User: The target is a DUF5329 family protein.

Target sequence: MKVFLLSLIFFATTTTNLAASENRANEEIDYLLNYISESGCTFIRNGKEYPSTKAAEHLQYKYGKVKNRIPDADTFIAKIASASSITRKQYEVQCGDERLPSGKWLKDALESFRLESRHS

Starting nanobody sequence: QVQLVESGGGVVQPGRSLRLSCAASGSFSDFLTMGWYRQAPGKQRELVASILSFDDETNYADSVKGRFTISRDNSKNTMYLQMNSLKPEDTAVYYCYASPGVGFGLDDFDDYFYWGQGTQVTVSS

Predicted structure:
């Protein structure tokens, strides 16, 4: 009796649109958190100053509590990184002499990241 | 589901103290923030005091700074509001709250907050 070789059919798995969208959101949010952490800027939360590493850790903690409700980086900025949940005071960042709302600062960083991603 | 139960309200004379307690049916470690609001008749509900779970950062309304102290005991799943030097303008229903995250505006506010039923504090001579 002859032994038959089983042909293995390899199916290339394609990324789904949902998986690609989640990967983009995660990549962009991770970029923003790292952008905060490595900035060396001073962050203001409820009138108190924090170093950039603590600001990033706080926002990562806050994001982790509601991650399943934050579908993209724009929502992360608007809902997580822009203002206190309870006091409604805007978060601020101070880099050298410049002080501005953290939400605007992060939106500008996200736009720059997206432009660089298109050219690479 | 988390349930919050306040206690310790009552009627006191001006200058006296009360301590409010809020017991939770779940762990406070599951929440981003917790604390106390109050509502006087005909007024909007206002923040009194809050604790941030991340680093125990406390925040107080300007009207109560230096008089009120918020604290928690994680082993008892209970938080406290120590109210000293009480004034007639402190008269309100006091609500404890706990929230897993974020106040995104009025539409998101109630979806993310667990509230107690409230306890009356009355400061009168």
């Amino acid at each position: 009796m002859k032994v038959f070789l089983l042909s293995l059919i390899f199916f290339a798995t394609t990324t789904t649109n949902l998986a690609a969208s989640e990967n983009r959101a995660n990549e962009e949010i991770d970029y923003l958190l790292n952008y905060i952490s490595e900035s060396g800027c001073t962050f203001i939360r409820n009138g108190k100053e924090y170093p950039s590493t603590k600001a990033a850790e706080h926002l990562q903690y806050k994001y982790g509590k509601v991650k399943n409700r934050i579908p993209d980086a724009d929502t992360f900025i608007a809902k997580i990184a822009s203002a206190s949940s309870i006091t409604r005071k805007q978060y601020e960042v101070q880099c050298g002499d410049e002080r501005l709302p953290s939400g605007k600062w992060l939106k500008d960083a996200l736009e720059s990241f997206r432009l660089e991603s298109r050219h690479s | 589901q988390v349930q919050l139960v306040e206690s310790g309200g009552g009627v006191v004379q001006p200058g006296r103290s009360l301590r409010l307690s809020c017991a939770a049916s779940g762990s406070f470690s599951d929440f981003l923030t917790m604390g106390w609001y109050r509502q006087a008749p005909g007024k909007q509900r206002e923040l009194v005091a809050s604790i941030l779970s991340f680093d125990d950062e406390t925040n107080y309304a300007d009207s109560v700074k230096g008089r009120f102290t918020i604290s928690r005991d994680n082993s008892k799943n209970t938080m406290y509001l120590q109210m000293n030097s009480l004034k007639p303008e402190d008269t309100a229903v006091y609500y404890c709250y706990a929230s897993p995250g974020v106040g995104f505006g009025l539409d998101d506010f109630d979806d993310y907050f667990y509230w107690g039923q409230g306890t009356q504090v009355t400061v009168s001579s």

Expert: Every structure and outcome here comes from comparing computed predictions, and none is measured.

User: True or false: Gly103→Asn with Gly105→Asp would boost the binder's affinity.

Expert: False; predicted affinity stays level. In CDR3, Gly103's backbone hydrogen bond to target Ser85 dwindles to a graze, and position 105 has no steady contact either way. Binder Phe104 gains a backbone hydrogen bond to target Lys79, which may compensate. The starting design remains the current lead.

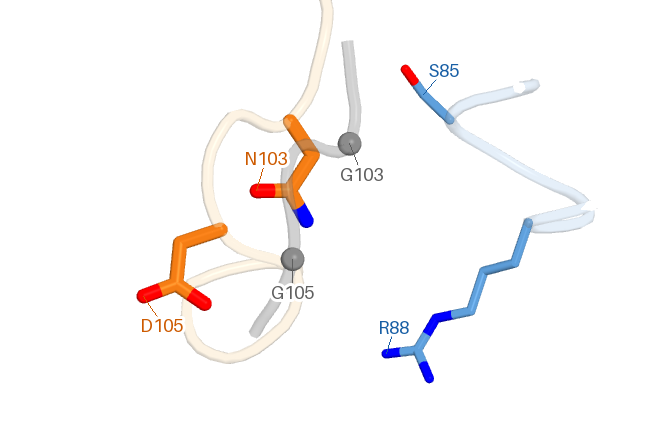
Gly103→Asn and Gly105→Asp with target Ser85 and Arg88, showing old side chains in gray, new ones in orange and target residues in blue. Dashes in these pictures mark polar contacts in a single prediction; the text goes by what most predictions agree on, which may be fewer bonds.

User: Would Asp55→Trp with Glu57→Asp disrupt binding?

Expert: Yes, binding is predicted to suffer. Both original CDR2 residues form salt bridges with target Arg45, and binder Glu57 also hydrogen-bonds to target Asn46 and Tyr50. Removing one charge and shortening the other side chain could undo this network, though the variant cannot be placed reliably.

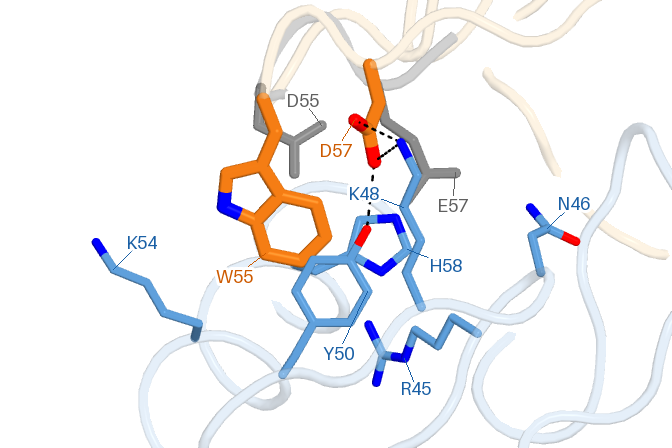
Asp55→Trp and Glu57→Asp with target residues including Arg45, Asn46 and Tyr50.

User: What is your best estimate of whether Leu52→Val strengthens, weakens or preserves binding?

Expert: It weakens it, by this prediction. Leu52 in CDR2 only brushes target Arg45 and His58, and the variant's pose is uncertain, so the contacts offer little explanation.

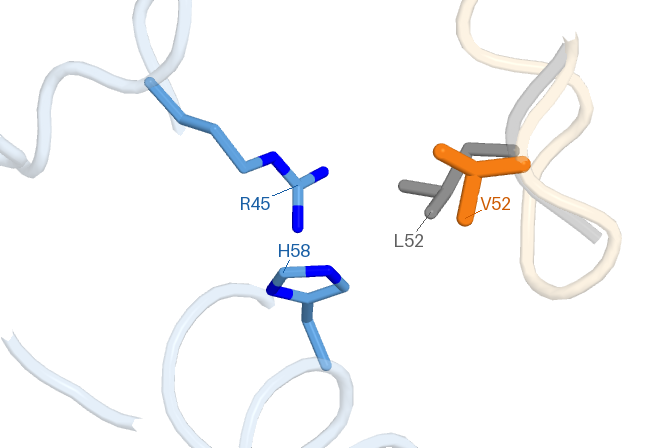
Leu52→Val with target Arg45 and His58.

User: Suppose someone swapped in Leu52→Asp and Gly105→Asp. Would that be an upgrade?

Expert: No, the prediction is more of a wash. Asp52 still grazes target Arg45 but no longer His58, and Asp105 just reaches target Arg88. Acids near arginines may offset the loss of leucine, but the two mutations cannot be separated.

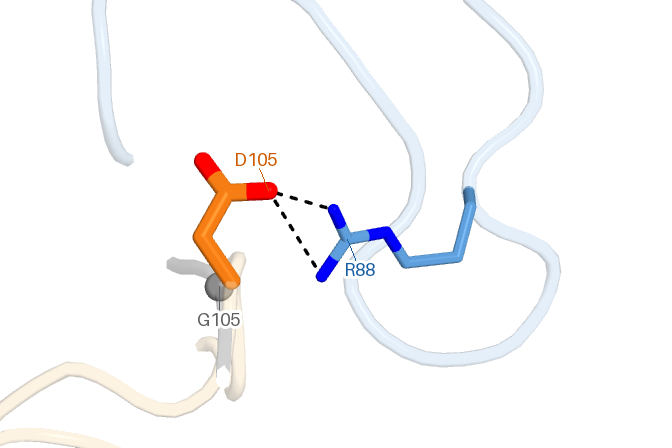
Gly105→Asp with target Arg88.

User: Is the variant with Asp55→Leu and Phe109→Asn worth synthesizing for tighter binding?

Expert: No, it is expected to bind worse, and its pose is unresolved. Phe109 in CDR3 has no steady contact to lose, whereas leucine cannot keep Asp55's salt bridge to target Arg45. That lost charge is a plausible cause, though unproven.

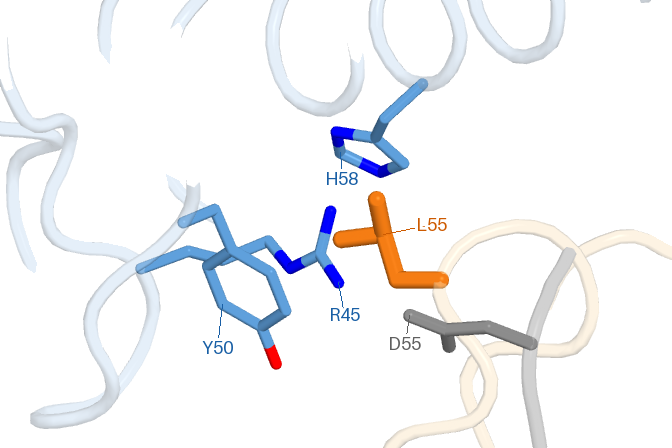
Asp55→Leu, laid onto the earlier design's pose, with target Arg45, Tyr50 and His58.

User: Is this binder improved by Thr33→Ser with Phe109→Arg?

Expert: It appears so in the predictions, and this variant becomes the current lead. In CDR1, Thr33 only skims target Ile86, while the smaller serine settles against it. Position 109 has no steady contact before or after, and binder Glu57 stops resting on target Lys48. Either mutation could be responsible for the gain.

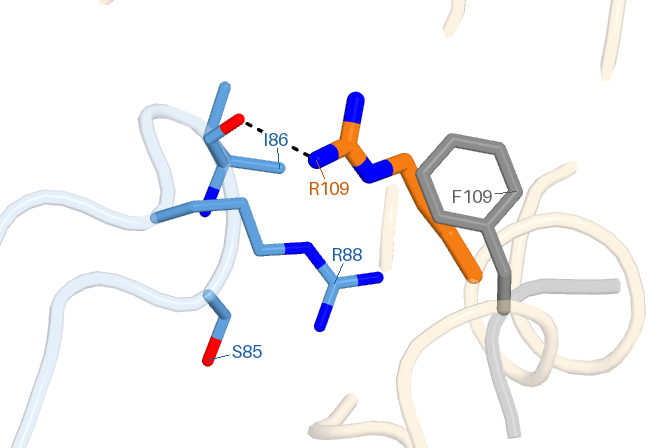
Phe109→Arg with target Ser85, Ile86 and Arg88.

User: True or false: adding Leu106→Glu would boost affinity.

Expert: True, predicted affinity goes up, and the mutation joins the current lead. Neither residue at this CDR3 position holds a target contact, so the effect seems indirect, perhaps because an acid suits this basic surface. Elsewhere, binder Asp30 and Phe31 gain backbone hydrogen bonds to target Lys65 and Tyr61 respectively, and binder Leu52 closes onto target Arg45.

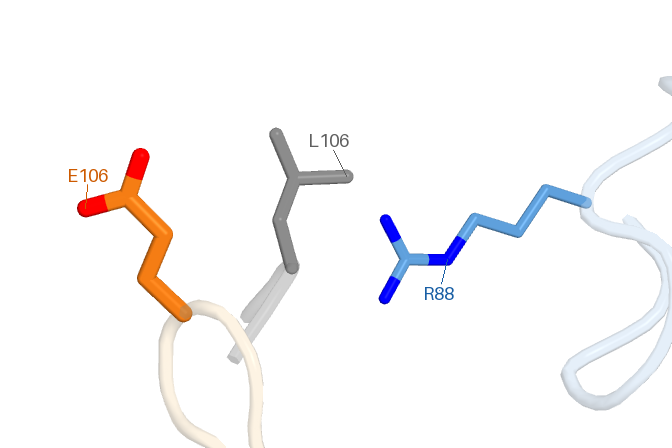
Leu106→Glu with target Arg88.

User: Would Phe104→Ala disrupt binding?

Expert: Yes, predicted binding is severely disrupted. In the current lead, this CDR3 ring lies against target Val66, Arg69, Ile70 and Lys79. Alanine scarcely reaches Lys79, probably leaving a hydrophobic patch uncovered. Nearby, binder Val102 loses contact with target Lys62 and Ser85.

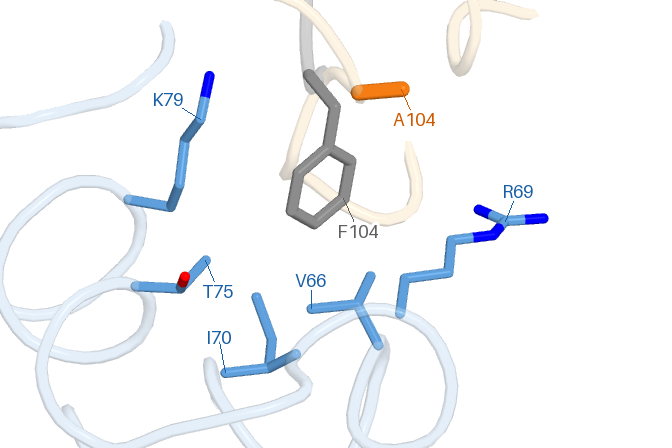
Phe104→Ala with target Val66, Arg69, Ile70, Thr75 and Lys79.

User: By your estimate, does Arg109→Leu strengthen, weaken or preserve binding?

Expert: It weakens it greatly, as modelled. In the current lead, Arg109 now hydrogen-bonds to the backbone of target Ser85 and Ile86, and leans on Ile86 and Arg88 despite the latter's like charge. Leucine contacts target Lys79 instead. Its side chain cannot donate hydrogen bonds, which likely contributes to the drop.

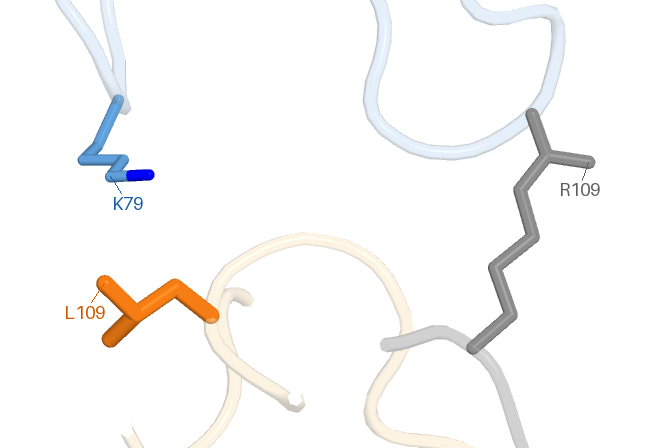
Arg109→Leu, with the old binder laid onto the new pose, and target Lys79.

User: Suppose someone swapped in Leu32→Ile. Would that be an upgrade?

Expert: No, a large predicted downgrade. Leu32 in CDR1 sits against target Tyr61 and Lys62, while isoleucine meets Lys62 and Lys65. Binder Ser53 also loses its contact with target Tyr61, and binder Asp30 and Arg109 each lose a hydrogen bond. Branching closer to the backbone may spoil the fit even at equal size.

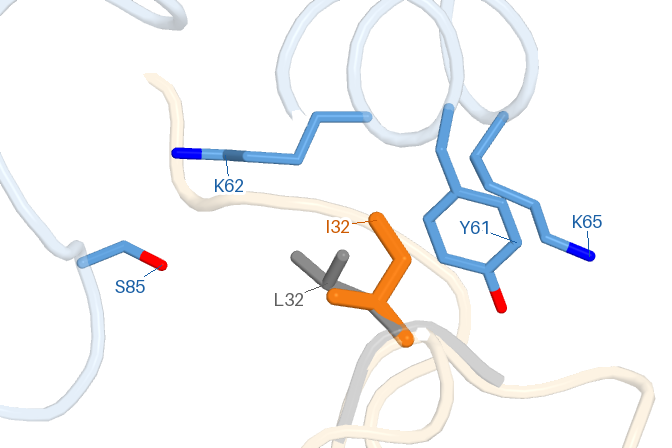
Leu32→Ile with target Tyr61, Lys62, Lys65 and Ser85.

User: Is the Phe104→Thr variant worth synthesizing if my goal is tighter binding?

Expert: No, it is predicted to bind far worse. Threonine loses the ring's contacts with target Val66 and Ile70 and only grazes Arg69 and Lys79. Binder Arg109's hydrogen bonds to the target backbone also disappear. Like alanine, threonine seems too small for this patch.

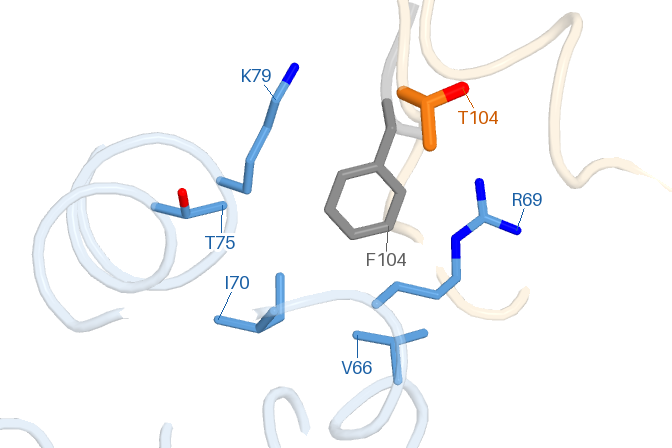
Phe104→Thr with target Val66, Arg69, Ile70, Thr75 and Lys79.

User: Is the binder improved by Glu57→Asn with Arg109→Tyr?

Expert: It appears not; predicted binding worsens sharply, and no dependable pose emerges. Asparagine lacks the charge for binder Glu57's salt bridge to target Arg45, and tyrosine is unlikely to reproduce arginine's bonds to the backbone of target Ser85 and Ile86. Either loss could matter.

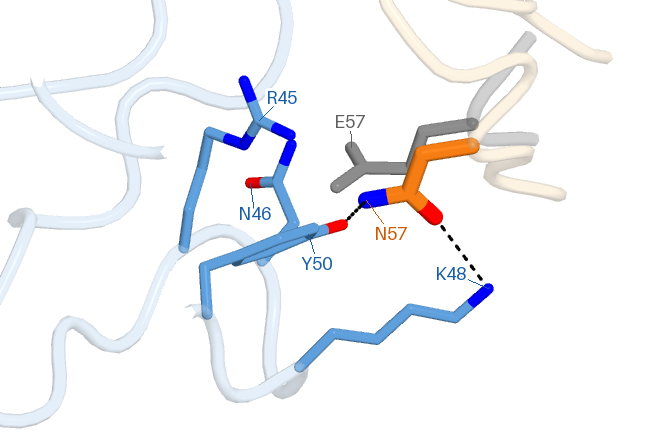
Glu57→Asn with target Arg45, Asn46, Lys48 and Tyr50.

User: True or false: Thr58→Asn would raise affinity.

Expert: False; predicted affinity falls steeply. Thr58 in CDR2 makes a backbone hydrogen bond to target Lys48, which asparagine could in principle keep. With the variant's placement uncertain, the contacts do not explain the loss.

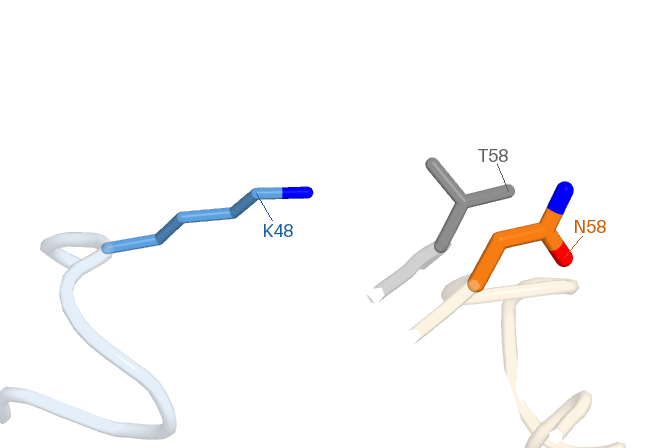
Thr58→Asn with target Lys48.

User: Would Gly101→Ser disrupt binding?

Expert: Yes, modelled binding is weaker. Gly101 in CDR3 lightly touches target Lys65, Val66 and Ser85, while serine brushes Val66 and Arg69, and binder Ser53 slips off target Tyr61. The loop may need glycine's flexibility.

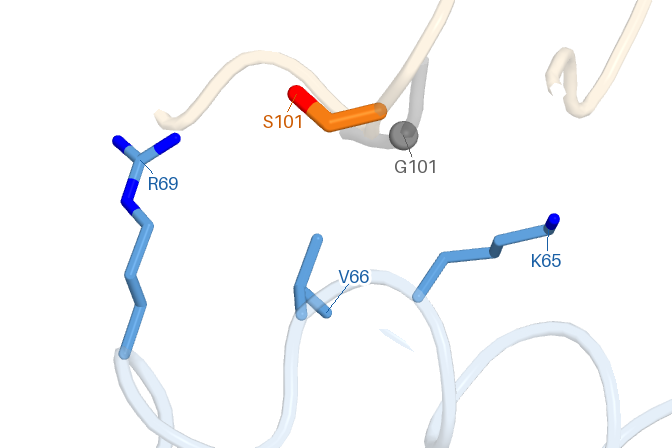
Gly101→Ser with target Lys65, Val66 and Arg69.

User: Could you estimate whether Pro100→Leu strengthens, weakens or preserves binding?

Expert: It strengthens it, by this prediction, and joins the current lead. Pro100 in CDR3 only grazes target Lys65, whereas Leu100 makes a backbone hydrogen bond to target Arg69. Binder Gly101 and Ser53 gain hydrogen bonds to target Ser85 and Tyr61 respectively, though binder Asp30 and Phe31 lose theirs. Removing proline's rigid ring may let the loop settle more favorably.

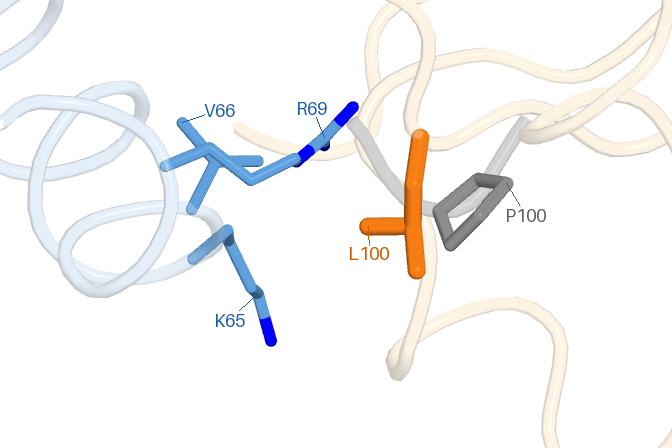
Pro100→Leu with target Lys65, Val66 and Arg69.

User: Suppose Tyr112→Phe were swapped in. Would that be an upgrade?

Expert: No, a predicted wash, so the current lead keeps tyrosine. Either ring at this CDR3 position rests against target Arg69, suggesting the hydroxyl adds little.

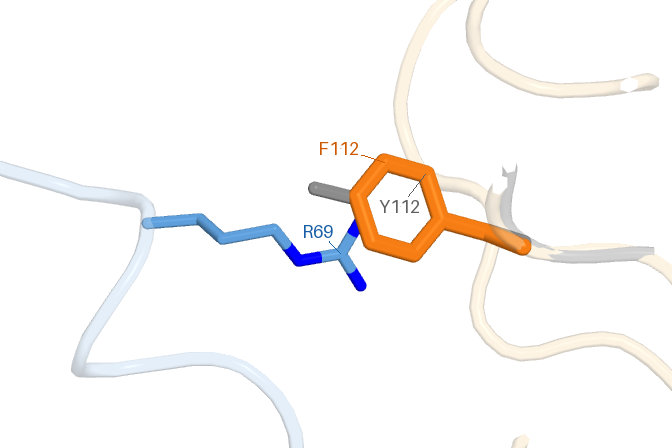
Tyr112→Phe with target Arg69.

User: Is the Asp56→Gly variant worth making for tighter binding?

Expert: Probably not; predicted binding looks unchanged, so Asp56 stays. This CDR2 position has no steady contact with either residue. Binder Gly103 gains a backbone hydrogen bond with target Lys79, while binder Ser53 trades its hydrogen bond to target Tyr61 for simple contact.

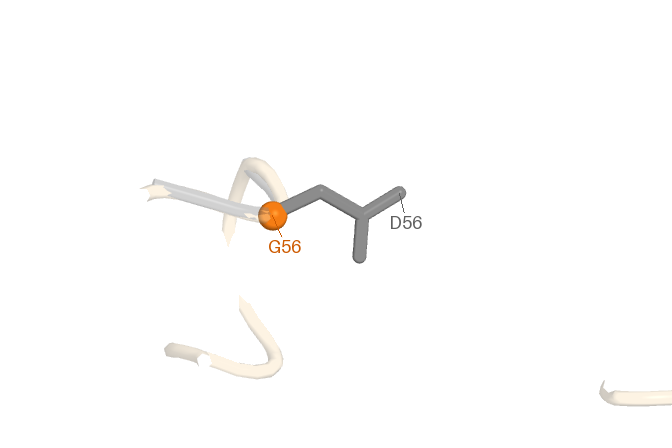
Asp56→Gly, with no target residue close enough to draw.

User: Is the binder improved by Ser53→Asn with Ser99→Asp?

Expert: It appears not; predicted binding is much worse. In CDR2, Asn53 touches target Tyr61 without serine's hydrogen bond. In CDR3, position 99 goes from skimming target Ile86 to hydrogen-bonding with Ser85, but binder Leu100 and Gly101 lose their backbone bonds. New contacts elsewhere apparently fail to compensate, and neither mutation can be blamed alone.

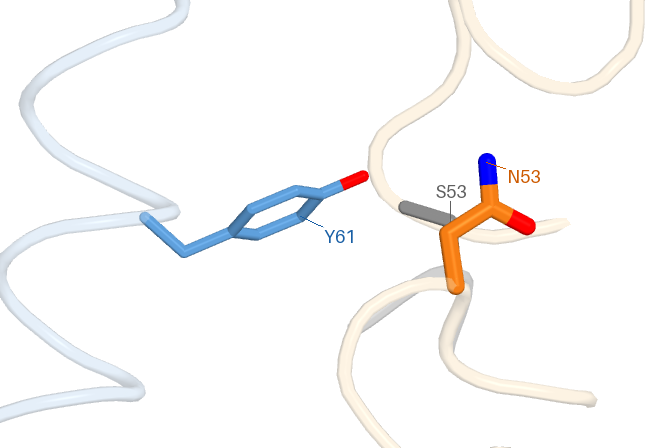
Ser53→Asn with target Tyr61.

User: Which design comes out best, and what does this target want from a binder?

Expert: The best carries Thr33→Ser, Pro100→Leu, Leu106→Glu and Phe109→Arg. It is predicted to bind far better than the start, with a confidently modelled interface.

Final sequence: QVQLVESGGGVVQPGRSLRLSCAASGSFSDFLSMGWYRQAPGKQRELVASILSFDDETNYADSVKGRFTISRDNSKNTMYLQMNSLKPEDTAVYYCYASLGVGFGEDDRDDYFYWGQGTQVTVSS

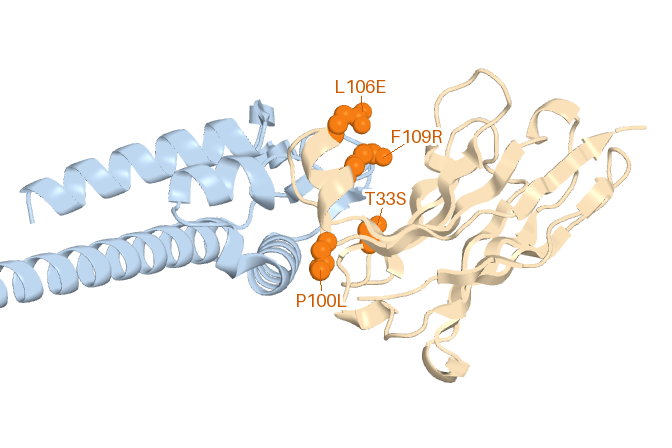
The whole final complex, with the target pale blue, the binder pale orange and side chains that differ from the start as orange spheres.

The predictions favor acids at binder positions 55 and 57, paired with target Arg45. They also favor nonpolar contact: binder Leu32 and Phe54 meet the target helix around Tyr61, binder Val102 covers target Val66 and Ile80, and binder Ser33, Leu47, Tyr97 and Phe113 surround target Ile86.

In CDR3, they favor Leu100 and Gly101, whose backbones bond to target Arg69 and Ser85, and glutamate over leucine at 106. Binder Phe104 and Arg109 look worth keeping, since replacing them is costly in an earlier lead, although their packing and hydrogen bonds are not evident in the final pose.

The predictions argue against small side chains at binder position 104, leucine at 109, isoleucine at 32, valine at 52, asparagine at 58 and serine at 101. Variants that remove an acid facing target Arg45, or alter binder Ser53, also fare worse, though each carries a second mutation. Glycine at 56 and phenylalanine at 112 appear tolerated but bring no predicted gain.